Scientist: The target is a DUF2726 domain-containing protein from Sphingomonadales: MQGQFSSRALLNKSEAILFSALDKAVIARNPDWQVMAQVSLGEFLASPDKDAYFAVNSKRVDFALMDEHCRVVHAIEYQGTGHHQGSAAARDAVKKEALRKAGIGYHEVVAGHTTPSELRALVEKLVPAG

The starting minibinder is: MPLILQFYEPFKKEMGPKLSKEEMRDMRRAVNLATTAYSAFSRAMEEKGVKLSEEEKVEVYRKMLLGFLEGVNPKLYEQVKDVLERLPQ

Co-folded model of the target and the binder:
């Protein structure tokens, strides 16, 4: 086994649609802000406590909003349909607490539930007018 | 300090007064691309059990940033590459 790799889609179809809508809404609100997809917490968090850092650094967020200073200020998690929605805290309380302690907003968007209008409203709340 | 800020904060301080808003947006786009690619690279290295030193991490990130900036805005790349080669302090 010589280090085999396989490809996978960065986002599933639902996530790709949401990413596109989110990106367009953010650009429309403030063109100096950006959205990153599937970014590990270690890329935008720091901690003087090595154990705390390594507890979360390889965990990911579905979407991260980056401000004009290139700081991540909000994370947005995409939740699938069905009975699994609303269990983000139960899924990974350590990730959520790390984001909270870093002052990064944590938000959930639900497949088939969140409308385009609701997404724009969320973006207007989180992103300053540009 | 995260790799993003190790590069972007000193870059903005040194070059921000000299660059247009459009050039700074192009720089931030390159930062977005480099950070996304570096995150995927870091996951791949973890899966292989490869550990990088802090200096190696910085060098990989710098190379990605320079490469993406060259693709996004070749003229800006030529203008600022020597600055990015010096960073981070």
């Amino acid at each position: 086994m010589q280090g085999q790799f396989s490809s996978r889609a960065l986002l599933n179809k639902s996530e790709a649609i949401l990413f596109s809508a989110l990106d367009k809404a953010v650009i429309a609100r403030n063109p100096d802000w950006q959205v990153m997809a599937q970014v590990s917490l270690g890329e935008f968090l720091a901690s003087p406590d090595k154990d705390a850092y390594f507890a979360v650094n390889s965990k990911r967020v579905d979407f991260a909003l980056m401000d004009e200073h290139c700081r991540v200020v909000h994370a947005i998690e995409y939740q699938g349909t069905g009975h699994h929605q609303g269990s983000a805290a139960a899924r990974d309380a350590v990730k959520k607490e790390a984001l909270r302690k870093a002052g990064i907003g944590y938000h959930e968007v639900v497949a088939g539930h969140t409308t385009p209008s609701e997404l724009r409203a969320l973006v207007e709340k989180l992103v300053p007018a540009g | 300090m995260p790799l993003i800020l190790q590069f972007y904060e000193p870059f903005k301080k040194e070059m921000g007064p000299k660059l247009s808003k459009e050039e700074m947006r192009d720089m931030r786009r390159a930062v977005n691309l480099a950070t996304t690619a570096y995150s995927a690279f870091s996951r791949a290295m973890e899966e292989k059990g490869v550990k990088l030193s802090e200096e190696e991490k910085v060098e990989v990130y710098r190379k990605m940033l320079l490469g993406f900036l060259e693709g996004v805005n070749p003229k800006l790349y030529e203008q600022v590459k020597d600055v990015l080669e010096r960073l981070p302090q």

Colleague: Every structure and outcome we discuss is computed rather than measured.

Scientist: The first round is Lys48Asp. The binder's lysine rests against the target's Phe5. What happens?

Colleague: The calculation has no real preference. Aspartate finds no lasting partner, so the Phe5 contact seems dispensable. The starting design remains the running best.

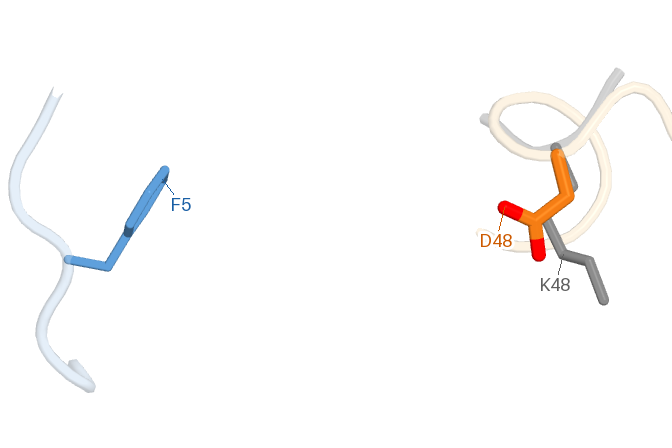
Lys48Asp near target Phe5, with the old side chain gray, the new one orange and target residues blue. Throughout, dashed lines are the polar contacts of just the one model drawn; the text follows the consensus of the predictions, so the two can differ.

Scientist: What about Arg25Val? This arginine, on the binder's second helix, lies against target Pro31 and forms a salt bridge with Asp32.

Colleague: The modelled interaction is about as strong, and the running best stays. Valine only grazes the target, but binder Arg28 and Tyr8 gain hydrogen bonds to the backbone of target Asp32 and Glu68, which may compensate.

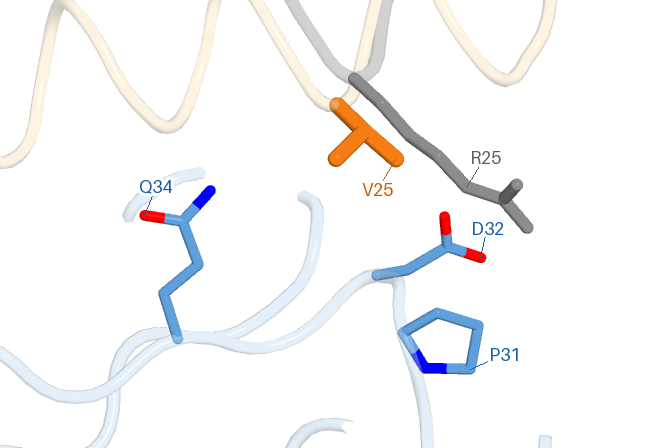
Arg25Val beside target Pro31, Asp32 and Gln34.

Scientist: And Arg25Tyr/Arg28Glu? Binder Arg28 also pairs with target Asp32, touches Glu68 and Cys70, and makes a backbone hydrogen bond with Gln34.

Colleague: That is strongly disfavored by the calculation, which yields no reliable binding arrangement. Glutamate between two target acids is a plausible cause, though the substitutions aren't separated.

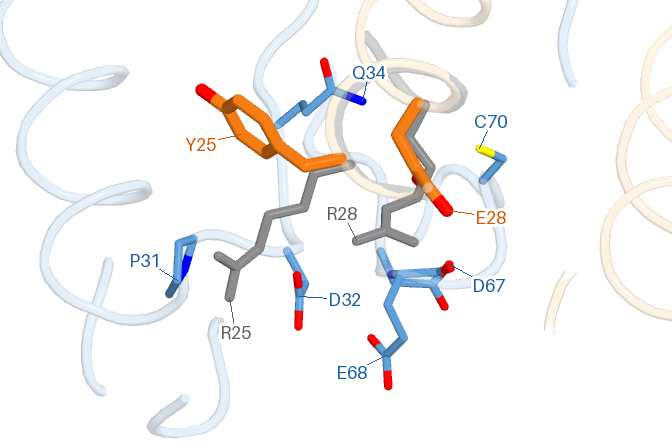
Arg25Tyr/Arg28Glu overlaid on the earlier pose, near target Asp32, Glu68 and Cys70.

Scientist: Next is Leu5Met/Arg25Glu/Asn32Ile. Besides Arg25, this changes binder Leu5, against target Arg71, and Asn32, which hydrogen-bonds to Gln34 and the Val35 backbone.

Colleague: The modelled interaction gets much weaker, and the binder's placement is uncertain. Isoleucine's side chain cannot hydrogen-bond to that target strand, and glutamate might repel target Asp32. Either could contribute.

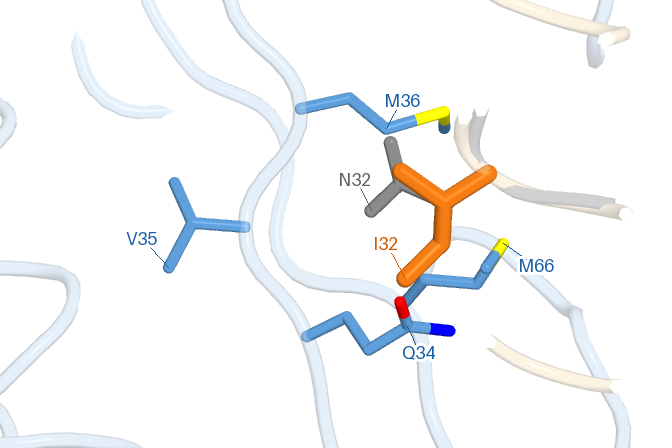
Asn32Ile overlaid on the earlier pose, near target Gln34, Val35 and Met36.

Scientist: How about Pro2Val/Leu3Tyr/Thr36Phe? Binder Pro2 sits against target Phe44, while Leu3 brushes Glu43 and Thr36 brushes Met36 and Ala37.

Colleague: The calculation heavily disfavors it and gives no trustworthy pose. Two new aromatic rings may crowd the interface, but no single cause can be identified.

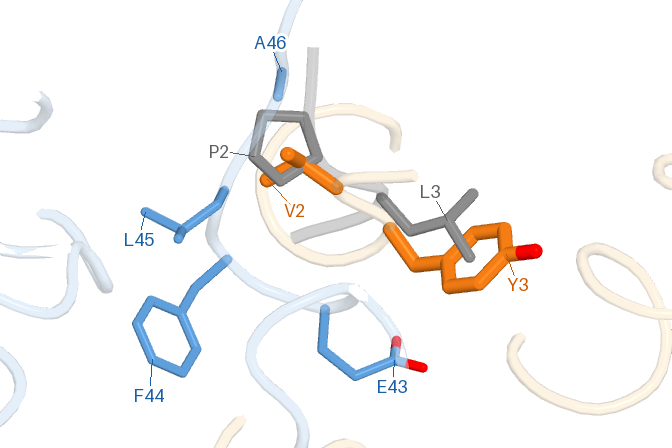
Pro2Val/Leu3Tyr beside target Glu43 and Phe44.

Scientist: Then Arg25Met/Ser39Asp? Along with Arg25, it replaces binder Ser39, which nestles against target Val39 and Glu43 and hydrogen-bonds to Ser40's side chain and backbone.

Colleague: The modelled interaction becomes far weaker, with no dependable pose. Since position 25 tolerates valine, suspicion falls on aspartate, which brings negative charge to a snug site beside target Glu43.

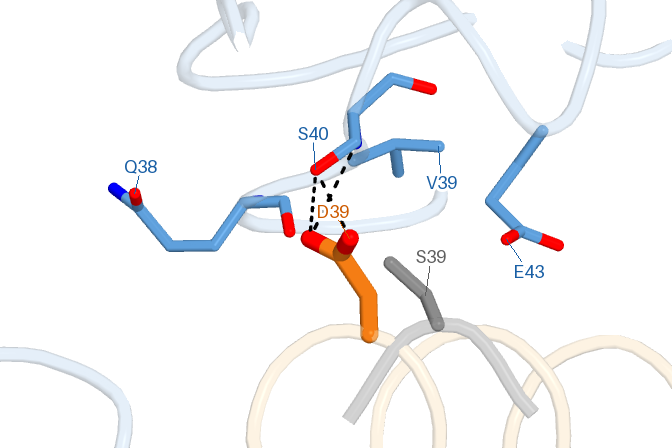
Ser39Asp beside target Val39, Ser40 and Glu43.

Scientist: What does Ile4Met/Arg29Tyr do? Binder Ile4 touches target Cys70, and Arg29 hardly reaches Gln34.

Colleague: It is favored by the calculation and becomes the running best. Methionine reaches target Phe44, tyrosine lies against Gln34, and binder Leu5 picks up Cys70. Binder Tyr8 also bonds to the target's Glu68 backbone. Better surface coverage probably helps, though neither substitution can take sole credit.

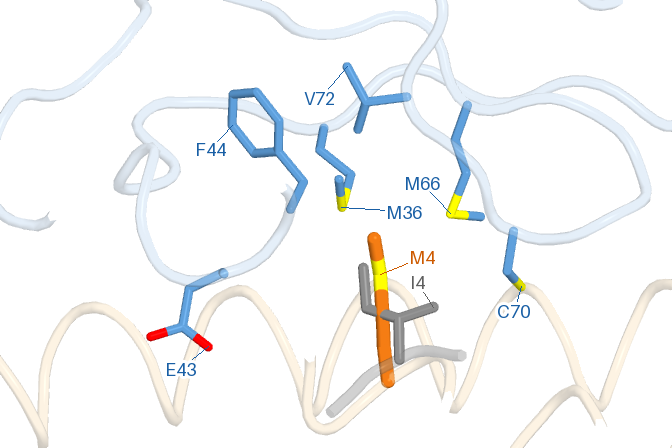
Ile4Met among target Met36, Phe44, Met66 and Cys70.

Scientist: On that design, Pro2Glu replaces the proline against target Phe44. How does it fare?

Colleague: The modelled interaction gets weaker. Glutamate contacts target Leu45 and Ala46 instead, and binder Tyr8 loses its bond to Glu68. Compact, rigid proline may seat the start of the first helix better.

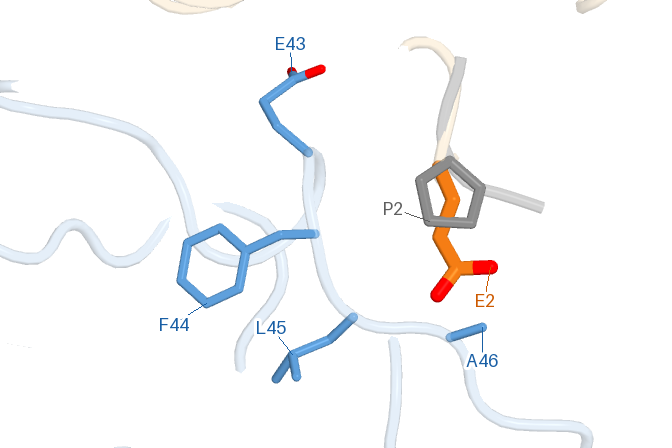
Pro2Glu beside target Phe44, Leu45 and Ala46.

Scientist: Consider Glu9Tyr/Lys12Ile/Tyr29His. Binder Glu9 forms a salt bridge with target Arg71, Lys12 hydrogen-bonds to His69, and Tyr29 covers Gln34.

Colleague: It is sharply disfavored by the calculation, and the complex cannot be modelled with confidence. Removing both polar links from the first helix may be responsible, although the histidine could matter too.

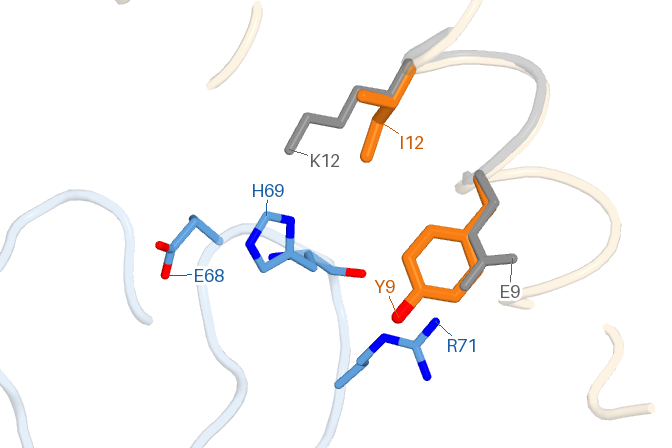
Glu9Tyr/Lys12Ile overlaid on the earlier pose, near target His69 and Arg71.

Scientist: And Lys12Glu alone, at the binder residue bonded to target His69?

Colleague: The modelled interaction gets stronger, making this the running best. Glutamate keeps a hydrogen bond to His69 and also rests against it, while binder Pro2 gains target Leu45 and Met4 gains Cys70. A carboxylate may suit the histidine better, since it can accept a hydrogen bond from the ring.

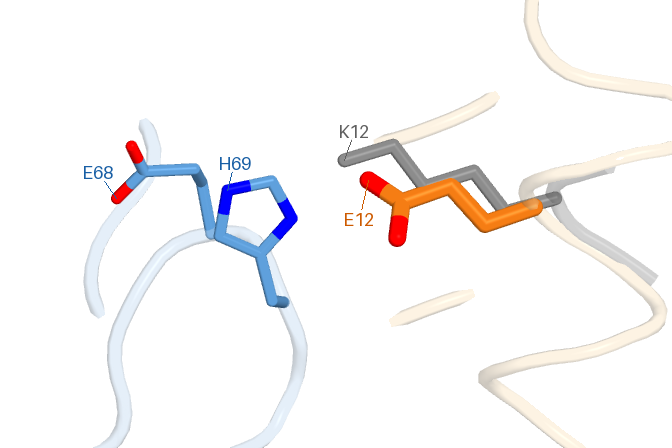
Lys12Glu beside target Glu68 and His69.

Scientist: What of Pro2Tyr/Arg25Val? Binder Pro2 now touches target Glu43, Phe44 and Leu45, and Arg25 still contacts Pro31 and Asp32.

Colleague: The calculation disfavors it. Tyrosine touches only target Ala46, valine makes a backbone hydrogen bond with Gln34, and binder Lys21 pairs with Asp32. Arg25Val alone was neutral earlier, so losing proline's fit is the likelier cause.

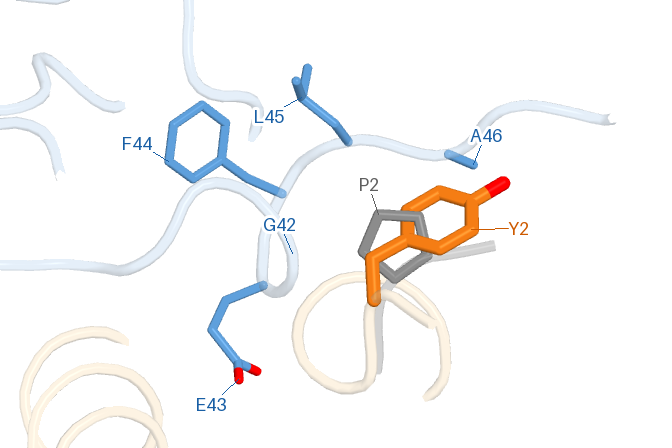
Pro2Tyr near target Glu43, Phe44, Leu45 and Ala46.

Scientist: Now Tyr38Phe/Ser42Arg/Val80Ile. Binder Tyr38 leans on target Glu43, Ser42 just skims it, and Val80, on the fourth helix, has no regular target partner.

Colleague: This set is favored by the calculation and becomes the running best. Arginine forms a salt bridge with target Glu43 and hydrogen-bonds to the Asn57 backbone, and binder Glu46 bonds to Ser58. Phenylalanine keeps the Glu43 contact, while isoleucine stays off the interface. The new polar links probably matter most, but aren't tested alone.

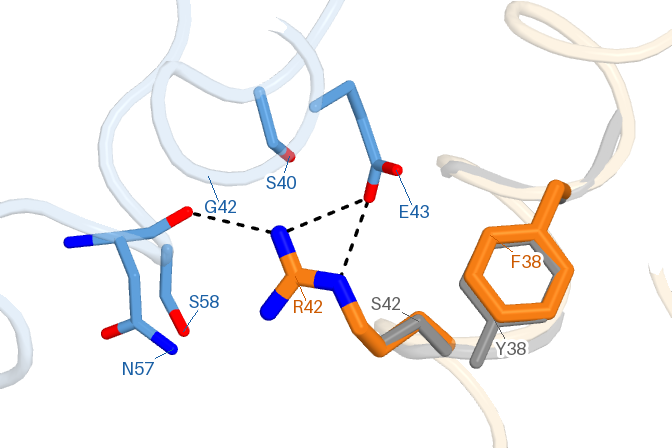
Tyr38Phe/Ser42Arg near target Glu43, Asn57 and Ser58.

Scientist: What happens with Leu5Arg/Lys21Arg? Binder Leu5 lies against target Cys70 and Arg71, and Lys21 has no consistent contact.

Colleague: The modelled interaction gets stronger, and both join the running best. Binder Arg21 pairs with target Asp32, Arg5 hydrogen-bonds to the His69 backbone, and Met4 gains Met66 and Cys70. Arg5 also lies against target Arg71, so the gains apparently outweigh any repulsion between those like charges.

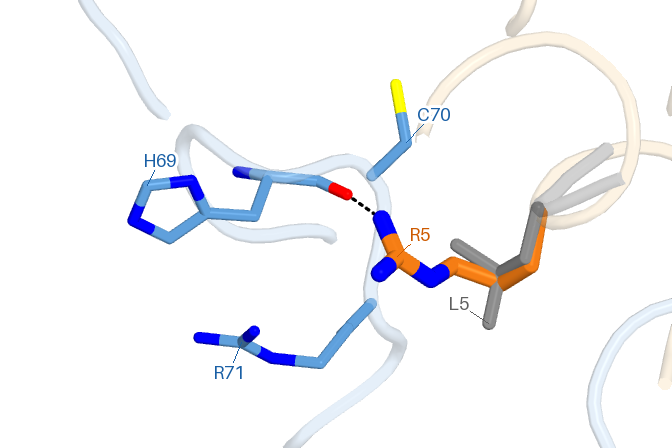
Leu5Arg beside target His69, Cys70 and Arg71.

Scientist: How about Tyr8Arg/Arg25Gly/Arg42Gln? Binder Tyr8 covers target His69 and Cys70, while Arg25 and Arg42 pair with Asp32 and Glu43.

Colleague: The calculation disfavors this by a wide margin, leaving the pose unresolved. An aromatic contact and both salt bridges are removed together, and glycine may loosen the helix, so the blame cannot be assigned.

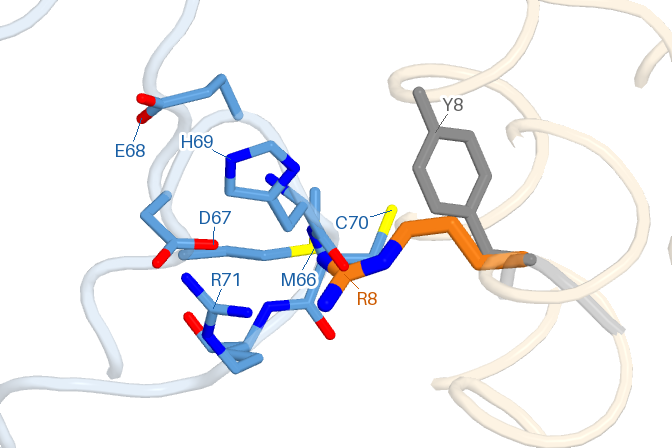
Tyr8Arg overlaid on the earlier pose, near target His69, Cys70 and Arg71.

Scientist: And Met1Phe/Arg5Pro/Tyr29Leu? Binder Met1 grazes target Ala46, Arg5 engages His69 and Arg71, and Tyr29 rests on Gln34.

Colleague: The modelled interaction weakens, so the running best stands. Phenylalanine finds target Tyr53, but proline only brushes Glu43 and leucine scarcely meets Gln34. Binder Met4 also loses target Met36. Proline gives up the bond to His69 and may distort the first helix, which could explain part of the loss.

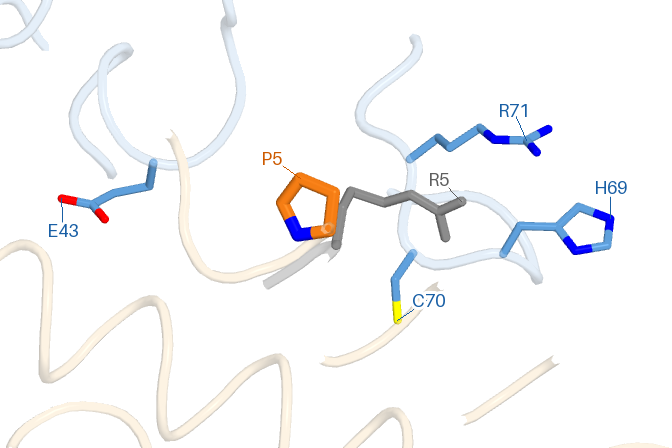
Arg5Pro with target Glu43, His69, Cys70 and Arg71.

Scientist: What about Met4Ile/Arg28Tyr? Binder Met4 sits among target Met36, Met66 and Cys70. Arg28 bonds to Asp32's side chain and backbone and touches Glu68 and Cys70.

Colleague: Here the modelled interaction gets much weaker. Isoleucine retains only Cys70. Tyrosine still touches Glu68 and Cys70 and makes backbone hydrogen bonds with Gln34 and Glu68, but loses Asp32, and binder Tyr29 leaves Gln34. The missing charge pair and reduced hydrophobic contact probably outweigh the new bonds.

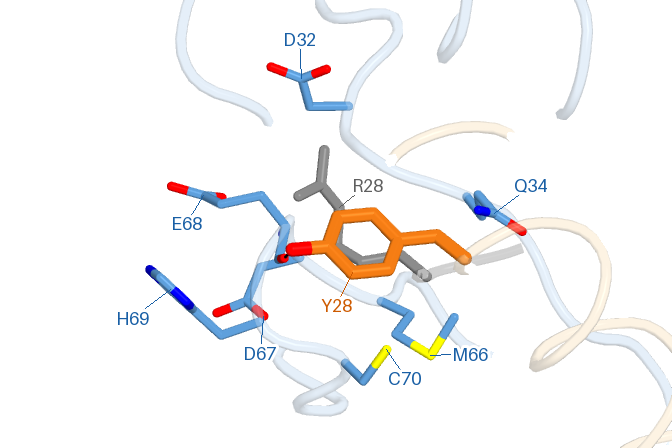
Arg28Tyr near target Asp32, Gln34, Glu68 and Cys70.

Scientist: Which design is best overall?

Colleague: The one carrying Ile4Met/Leu5Arg/Lys12Glu/Lys21Arg/Arg29Tyr/Tyr38Phe/Ser42Arg/Val80Ile. The calculation strongly favors it over the start and predicts its interface confidently. Its sequence is: MPLMRQFYEPFEKEMGPKLSREEMRDMRYAVNLATTAFSAFRRAMEEKGVKLSEEEKVEVYRKMLLGFLEGVNPKLYEQIKDVLERLPQ

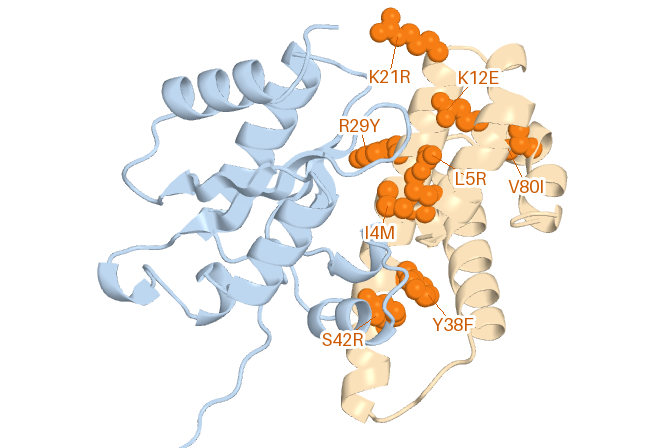
The final complex, with the target pale blue, the binder pale orange and side chains that differ from the start as orange spheres.

Scientist: So what does this target want from a binder?

Colleague: Along the first helix and the loop before it, the predictions favor compact Pro2 against target Phe44 and flexible, hydrophobic Met4 among Met36, Met66 and Cys70. Around target His69, they favor an aromatic ring at binder position 8 and hydrogen bonds from Arg5 and Glu12.

On the second helix, they favor arginines facing target acids: binder Arg21 and Arg28 at Asp32, and Arg42 at Glu43. Binder Tyr29 covers target Gln34, while small, neutral Asn32 and Ser39 hydrogen-bond to Gln34, Val35 and Ser40. Positions 25 and 48 look more forgiving.

The predictions argue against replacing binder Pro2 or Arg28, putting acids near target Asp32 or Glu43, placing proline at position 5, or stripping the polar links to His69. Most of these preferences come from combined substitutions, and only Lys12Glu and Pro2Glu shift the outcome when tested alone.